# Reshaping a nanobody against a MIP18 family-like protein

The target is a MIP18 family-like domain-containing protein. The nanobody sits against its N-terminal helix and neighbouring surface, where hydrophobic side chains lie among charged ones.

Target sequence: MISEKLILTALKHVLDPEIGINIVDLGLIYEVKVENGDVHIKMTMTTPGCPLHASISKGAEEAVKQLPGVDSVKVDLVWAPPWTPDRLSDWAKKQLGR

Starting nanobody: QVQLQESGGGLVQAGSSLRLACAATGSISDLDSVGWYRQAPGKQRGMVAIIYGNGSTRYADSVKGRFTISRDNAKNTVYLQMNSLKPEDTATYYCHAVNVYIRGGHYGSIDYWGQGTQVTVSS

Predicted complex (target, then binder):
């Protein structure tokens, strides 16, 4: 069965092309809900109004949609709570010199 | 904890095949994904192929139909069969593994990387 962990693992391989860090380590994933084959993802961006938001959210959708057993994927871009650097994983903080 | 060692790289002519192997210390069934990334000089490291814990796979578009990832749990090894190699496939190939964790509504991961094996495809 599709699990939240499997979805997050797929998202781990989706990069922000400007930063070069995957969207899980950037702390962009706020919520993953899985109901049978229906996946709902809430995610954000490091900067409001990021021009790449469509390509990043599409990349997330495509990575998850390719998993067997996924019937639908909905990616919601949310802006509250606003992203802060505290959401970076410890590894991502080191990569960004924080 | 987990150590990854690649083997099977080399110099071959275009159209040839190679099989890379990634041997792990510790059980590969405990990893959420194992796979291959590659990096050519001056390029970002990019995903090539991934096998997830449930056995499903994902491939970069540039290698679909030519590369096959597989897993042998008894040998604790992940393989990348690379057919119809092109000069554009020239890169250092890195084995990569991930554990993902969820704690108190926070998501994170632990990455493991091998040292890399060189694949060079001449025309």
């Amino acid at each position: 069965m599709i699990s939240e962990k499997l979805i997050l693992t797929a998202l781990k391989h989706v990069l922000d092309p400007e930063i070069g860090i995957n969207i899980v380590d950037l702390g962009l994933i706020y919520e993953v809900k899985v109901e049978n084959g229906d996946v709902h993802i809430k995610m954000t961006m490091t900067t409001p109004g990021c021009p790449l938001h469509a390509s990043i959210s599409k990349g997330a959708e495509e990575a998850v949609k390719q998993l067997p057993g996924v019937d639908s994927v909905k990616v919601d871009l949310v802006w509250a709570p606003p992203w802060t650097p505290d959401r970076l994983s410890d590894w991502a903080k080191k990569q960004l010199g924080r | 904890q987990v150590q990854l060692q690649e083997s099977g790289g080399g110099l071959v002519q275009a159209g040839s095949s190679l099989r890379l192997a990634c041997a792990a210390t510790g059980s590969i069934s405990d990893l959420d994904s194992v796979g291959w990334y590659r990096q050519a000089p001056g390029k970002q490291r990019g995903m090539v192929a991934i096998i997830y814990g449930n056995g499903s796979t994902r491939y970069a578009d540039s290698v679909k139909g030519r590369f096959t990832i597989s897993r042998d749990n008894a040998k604790n090894t992940v393989y990348l069969q690379m057919n119809s190699l092109k000069p554009e496939d020239t890169a250092t190939y890195y084995c990569h593994a991930v554990n993902v964790y969820i704690r108190g509504g926070h998501y994170g991961s632990i990455d493991y990387w091998g040292q890399g094996t060189q694949v060079t495809v001449s025309s």

Numbering is sequential along each chain, with no antibody scheme. All structures and outcomes here are computed predictions, untested at the bench. Each trial modifies the parent, meaning the best design so far, and only improvements carry forward.

## Trial 1: V100→S/Y107→N

Q: In the nanobody's CDR3, V100 touches target K5, L8 and T9, while Y107 contacts L8, I29 and E31 and hydrogen-bonds to E4 and the V32 backbone. What do smaller, polar residues do?

A: They are predicted to impair binding. S100 hydrogen-bonds to T9 and N107 keeps only L8, so lost packing probably outweighs the new bond.

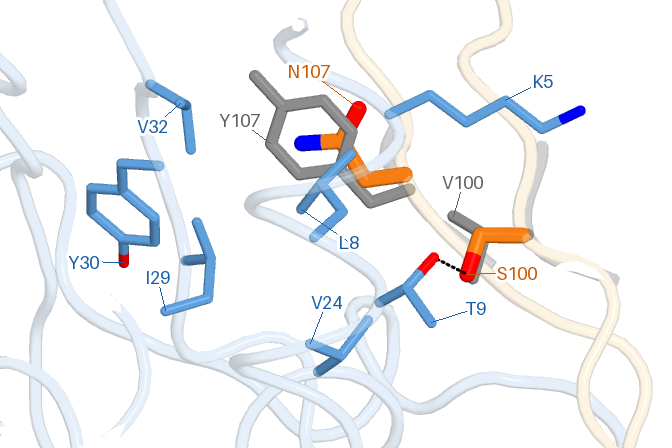
V100→S/Y107→N near target K5, L8, T9 and I29, with old side chains gray, new ones orange and target residues blue. Throughout, dashed lines are the polar contacts of just the one model drawn; the text follows the consensus of the predictions, so the two can differ.

## Trial 2: R103→D

Q: R103 in CDR3 has no lasting contact with the target. Does reversing its charge matter?

A: The modelled interface improves, and D103 joins the parent. It makes no steady contact either. Framework Q44 gains a hydrogen bond to the target's P17 backbone, but nothing local explains the result.

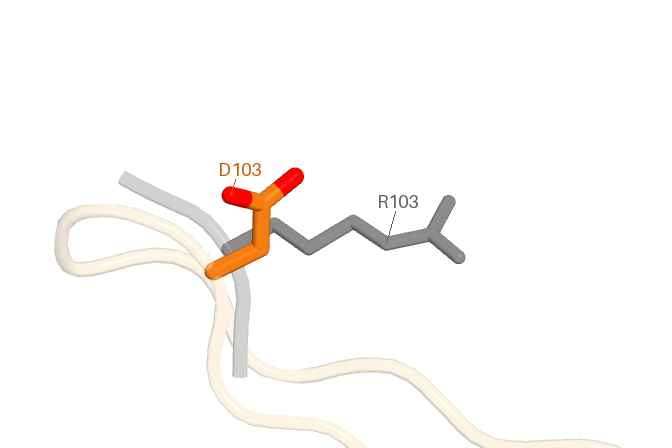
R103→D, with no target residue near enough to show.

## Trial 3: S56→H/S109→P

Q: CDR2's S56 rests against target P68, and CDR3's S109 hydrogen-bonds to target K12. How do histidine and proline fare?

A: The modelled interface deteriorates sharply, leaving no reliable binding position. Proline removes a hydroxyl and constrains the backbone, a plausible cause, though histidine may contribute.

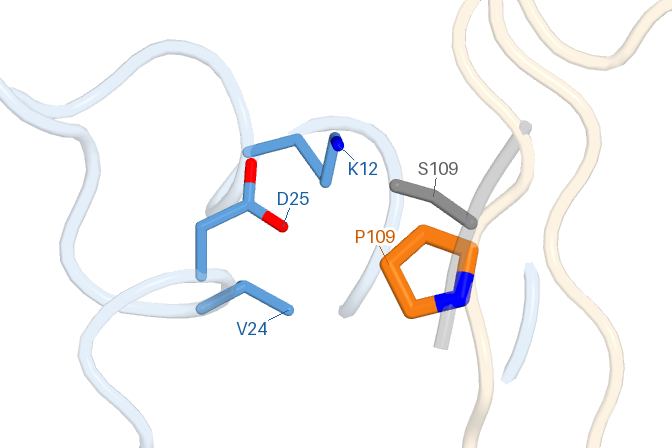
S109→P beside target K12, V24 and D25.

## Trial 4: S33→Q/I50→T

Q: Target H13 hydrogen-bonds with CDR1's S33 and leans on CDR2's I50. What if both partners change?

A: This is predicted to impair binding severely, and the nanobody cannot be placed with confidence. Glutamine may crowd H13, or threonine may cover it too little.

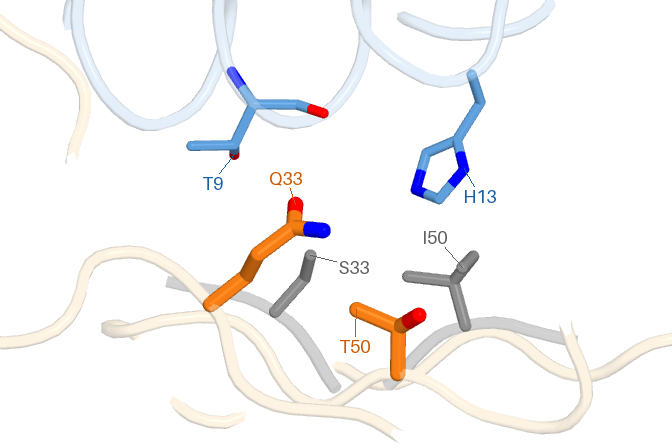
S33→Q/I50→T near target T9 and H13.

## Trial 5: Y52→I/S56→I

Q: In CDR2, Y52 covers target L6, T9, A10 and L67, and S56 meets P68. What comes of two isoleucines?

A: Predicted binding is about the same, so the parent stays. I52 keeps T9 and A10, while I56 reaches L6, L67 and P68, apparently compensating for the missing ring.

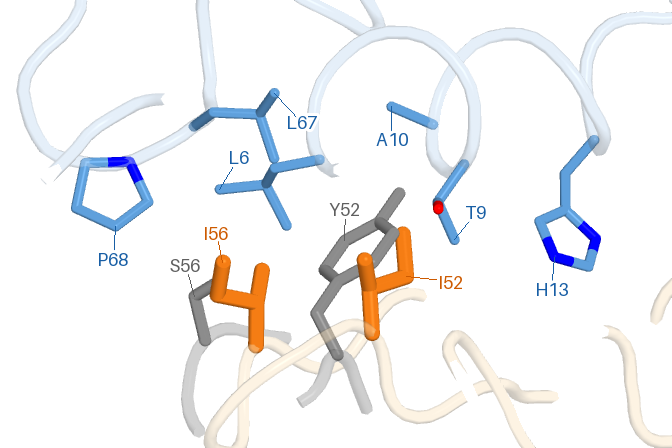
Y52→I/S56→I against target L6, T9, A10, L67 and P68.

## Trial 6: R58→N

Q: CDR2's R58 lies against target A63. What does a shorter, neutral side chain do?

A: The modelled interface deteriorates. N58 hydrogen-bonds to target Q66 instead, and nanobody Q44 loses its bond to P17. Arginine's reach or charge may help position the nanobody.

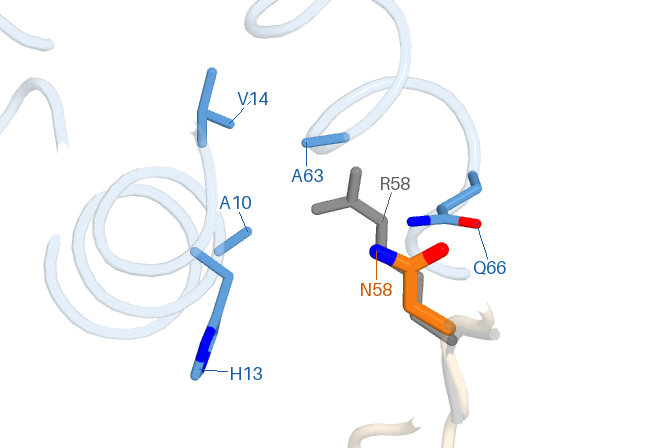
R58→N near target H13, A63 and Q66.

## Trial 7: Y52→F/H106→R

Q: Y52 occupies the patch around target L6 and A10, while CDR3's H106 has no regular partner. What happens with phenylalanine and arginine?

A: The pair is predicted to improve binding and carries forward. F52 keeps tyrosine's contacts and adds target H13, while R106 just grazes target D86. A ring without a hydroxyl may suit this largely nonpolar patch, but either substitution could be responsible.

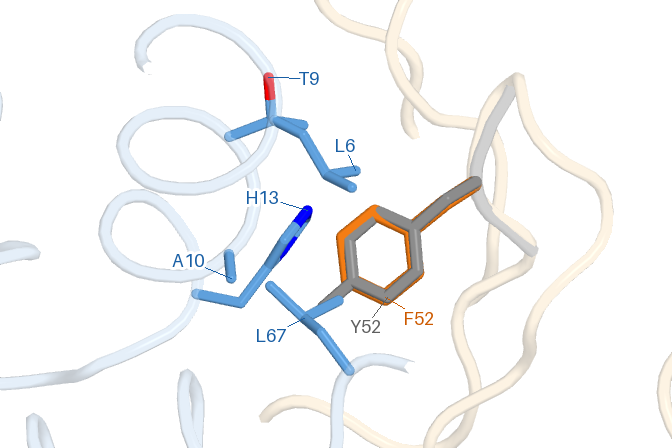
Y52→F among target L6, T9, A10, H13 and L67.

## Trial 8: D32→N/R58→Q

Q: CDR1's D32 touches target T9 and forms a salt bridge with K5, and R58 meets A63. What if both become neutral amides?

A: The modelled interface deteriorates markedly. N32 retains only T9, and Q58 hydrogen-bonds to the A63 backbone. Losing K5 contact may compound the cost of replacing R58.

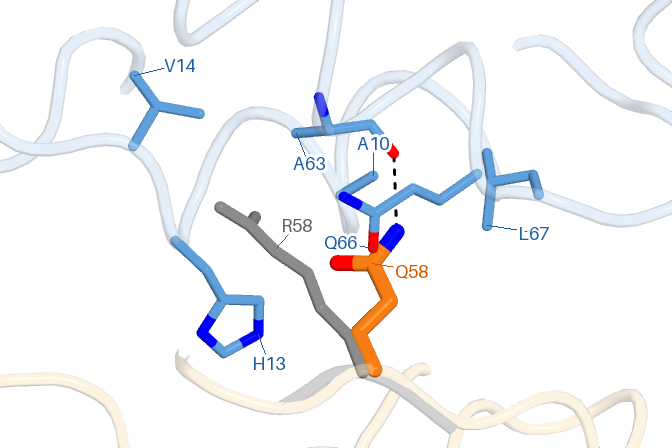
R58→Q near target A63, Q66 and L67.

## Trial 9: N54→R/Y107→R

Q: CDR2's N54 touches target L6, while Y107 spans E4, L8, I29 and V32. How does arginine fare at both positions?

A: It is predicted to impair binding. R54 hydrogen-bonds to the target's M1 backbone, and R107 keeps L8 and forms a salt bridge with E4. These gains may not repay the lost L6, I29 and V32 contacts.

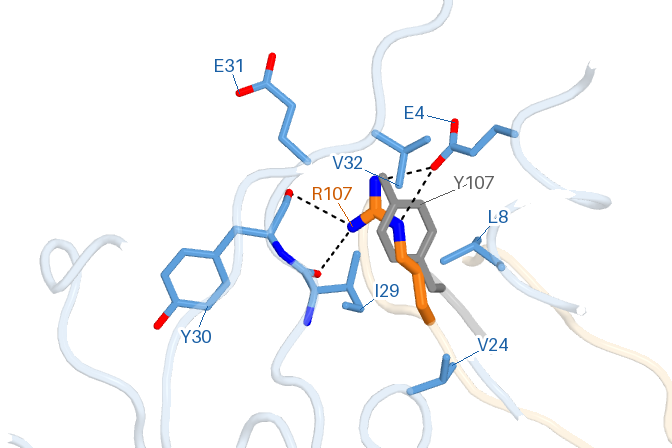
Y107→R near target E4, L8, I29 and V32.

## Trial 10: I102→K/Y107→K

Q: CDR3's I102 lies against target E4 and L8, which Y107 also contacts along with I29 and V32. What do two lysines do?

A: The modelled interface improves, giving a new parent. K102 keeps both contacts and adds a salt bridge to E4, while K107 touches L8 and hydrogen-bonds to the I29 backbone. Lysine plausibly fits because its hydrocarbon stem covers leucine while its tip finds a polar partner.

Elsewhere, R106 gains a salt bridge to target D90 and a hydrogen bond to the L88 backbone, though D32 loses its bridge to K5.

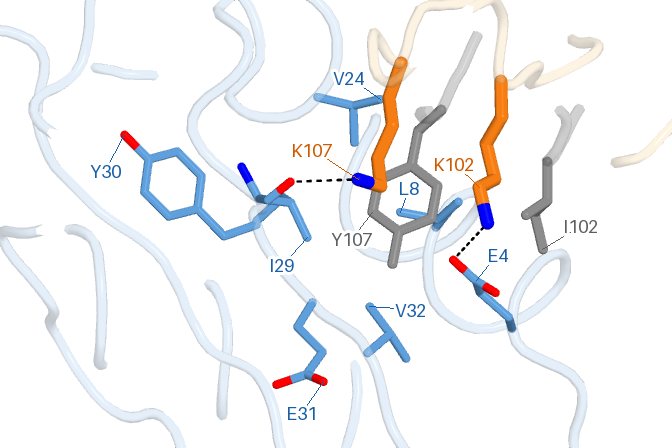
I102→K/Y107→K near target E4, L8 and I29.

## Trial 11: H96→S

Q: H96 in CDR3 only brushes target H13. Does serine make a difference?

A: Predicted binding hardly changes, and the parent is kept. S96 has no persistent contact, suggesting that this marginal touch contributes little.

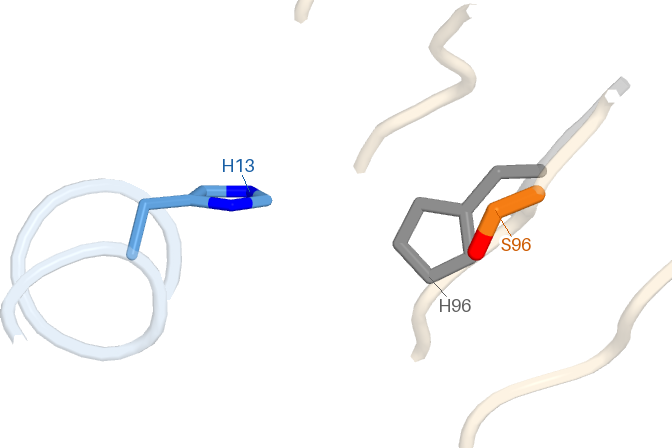
H96→S near target H13.

## Trial 12: S109→Q

Q: S109 now hydrogen-bonds to target K12 and D25, engaging D25 through its own backbone too. What does a longer polar residue do?

A: It is predicted to impair binding greatly. Q109 keeps K12 but loses D25, and the nanobody shifts. Serine's small size probably lets the loop approach closely enough to hold both.

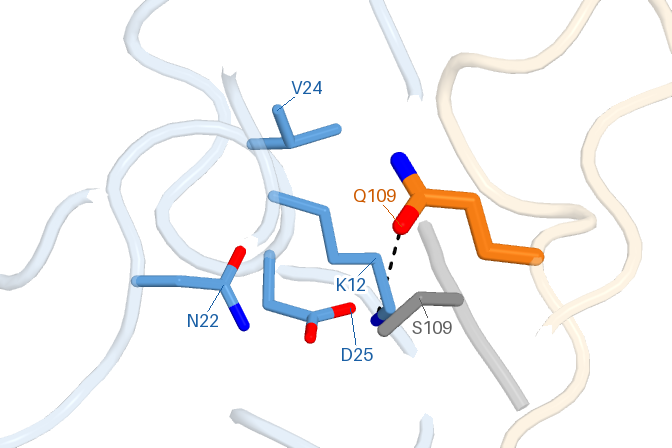
S109→Q beside target K12, N22, V24 and D25.

## Trial 13: D32→N/R58→T

Q: In this parent, D32 rests on target K5 and T9, and R58 merely skims H13, A63 and Q66. What follows from asparagine and threonine?

A: The modelled interface deteriorates badly, with no dependable placement. These modest contacts do not explain so large an effect, although it echoes trial 8.

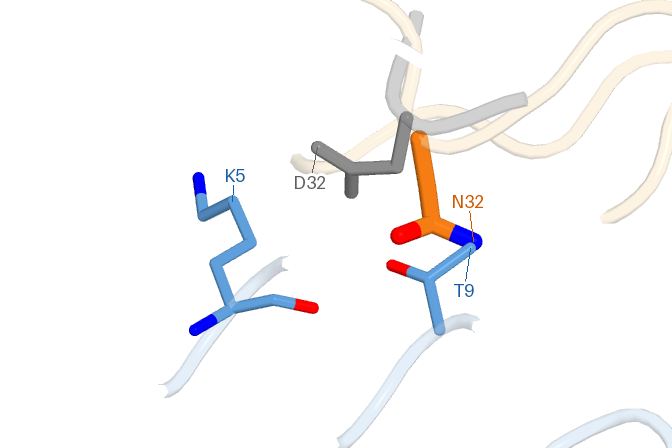
D32→N near target K5 and T9, with the variant overlaid on the parent's pose.

## Trial 14: I50→R/V100→I

Q: I50 touches target H13, and V100 nestles among K5, L8, T9 and K12. How do larger residues fare?

A: They are predicted to impair binding. Both keep their contacts and R50 adds a hydrogen bond to H13, but nanobody K102 loses L8. Extra bulk or a partly buried charge could be the cost.

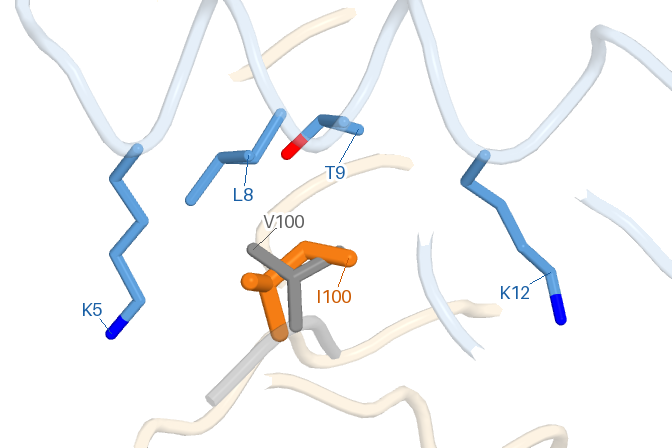
V100→I among target K5, L8, T9 and K12.

## Trial 15: S56→V/R106→W

Q: S56 meets target P68, while R106 engages R87, L88 and D90, close to the like-charged K93. What do hydrophobic replacements do?

A: The modelled interface deteriorates steeply. V56 keeps P68, but W106 makes only glancing contact with R87, and K107 loses its bond to I29. Since position 56 accepts isoleucine in trial 5, losing arginine's polar bonds is the likelier cause.

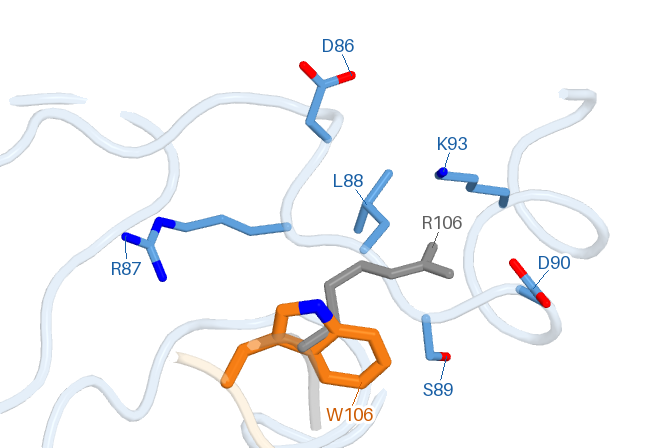
R106→W near target R87, L88, D90 and K93.

## Trial 16: I50→L

Q: I50 sits against target H13. Does its isomer leucine behave differently?

A: The modelled interface is about as good, so the parent stands. L50 also touches H13, suggesting that either similarly sized hydrophobic residue serves.

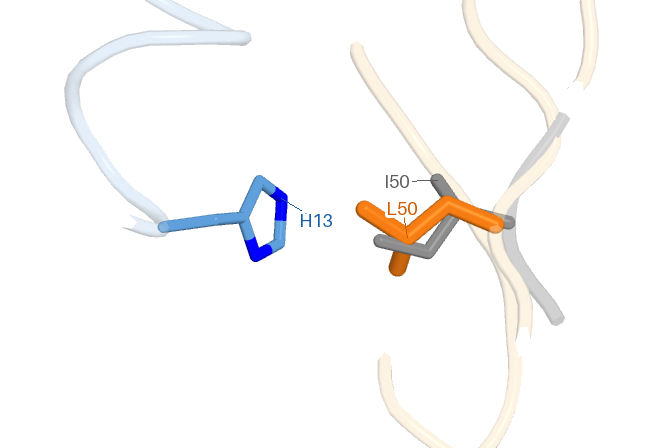
I50→L beside target H13.

## Trial 17: F52→Y/S109→P

Q: F52 covers target L6, T9, A10 and H13, and S109 holds K12 and D25. What happens with tyrosine and proline?

A: The pair is predicted to impair binding drastically, and no convincing complex emerges. Earlier parents accommodate tyrosine, so proline, shared with trial 3, is the main suspect.

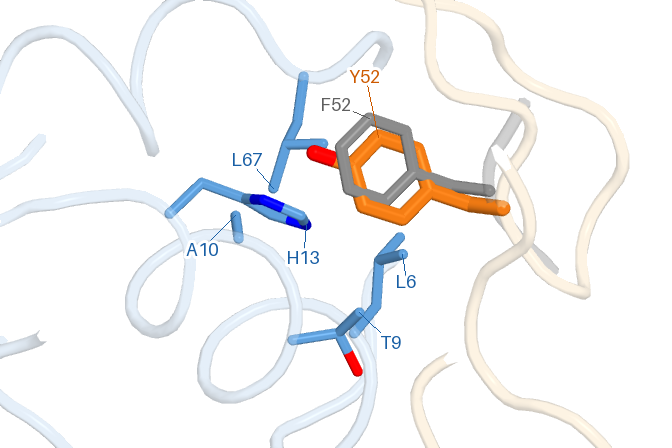
F52→Y among target L6, T9, A10, H13 and L67.

## The final design: Y52→F/I102→K/R103→D/H106→R/Y107→K

The best design comes from trial 10 and includes the substitutions of trials 2 and 7. It is predicted to bind far better than the start, with a confidently modelled interface.

Final nanobody: QVQLQESGGGLVQAGSSLRLACAATGSISDLDSVGWYRQAPGKQRGMVAIIFGNGSTRYADSVKGRFTISRDNAKNTVYLQMNSLKPEDTATYYCHAVNVYKDGGRKGSIDYWGQGTQVTVSS

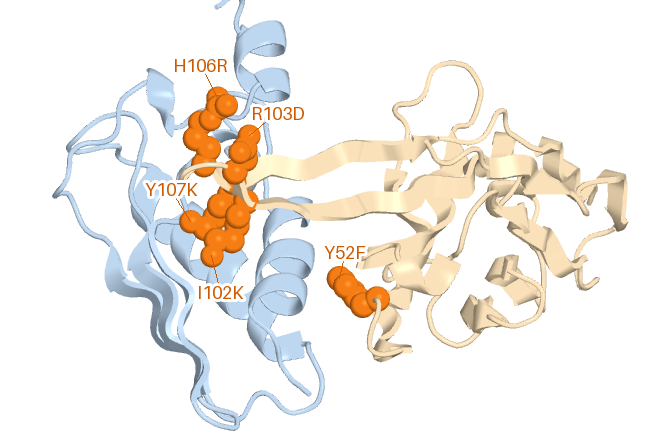
The final complex, with the target pale blue, the nanobody pale orange and the substituted side chains as orange spheres.

## What this target wants

The predictions favor hydrophobic cover along the target's first helix: nanobody F52 over L6, T9, A10 and H13, isoleucine or leucine at 50 against H13, and compact V100 beside L8.

Around that core, they favor long, positive CDR3 side chains with specific partners: K102 with target E4, K107 with the I29 backbone, and R106 with D90. These arrive in paired substitutions, so their individual worth is uncertain. Position 109 appears to need a small hydrogen-bonding residue, with serine linking target K12 and D25 while nanobody D111 pairs with K12.

The predictions argue against glutamine or proline at 109, and against replacing R58, especially together with D32. Paired changes that put polar residues at 50 or 100, or tryptophan at 106, also fare poorly. An added hydrogen bond or salt bridge does not by itself ensure better predicted binding, so weigh it against the contacts it displaces.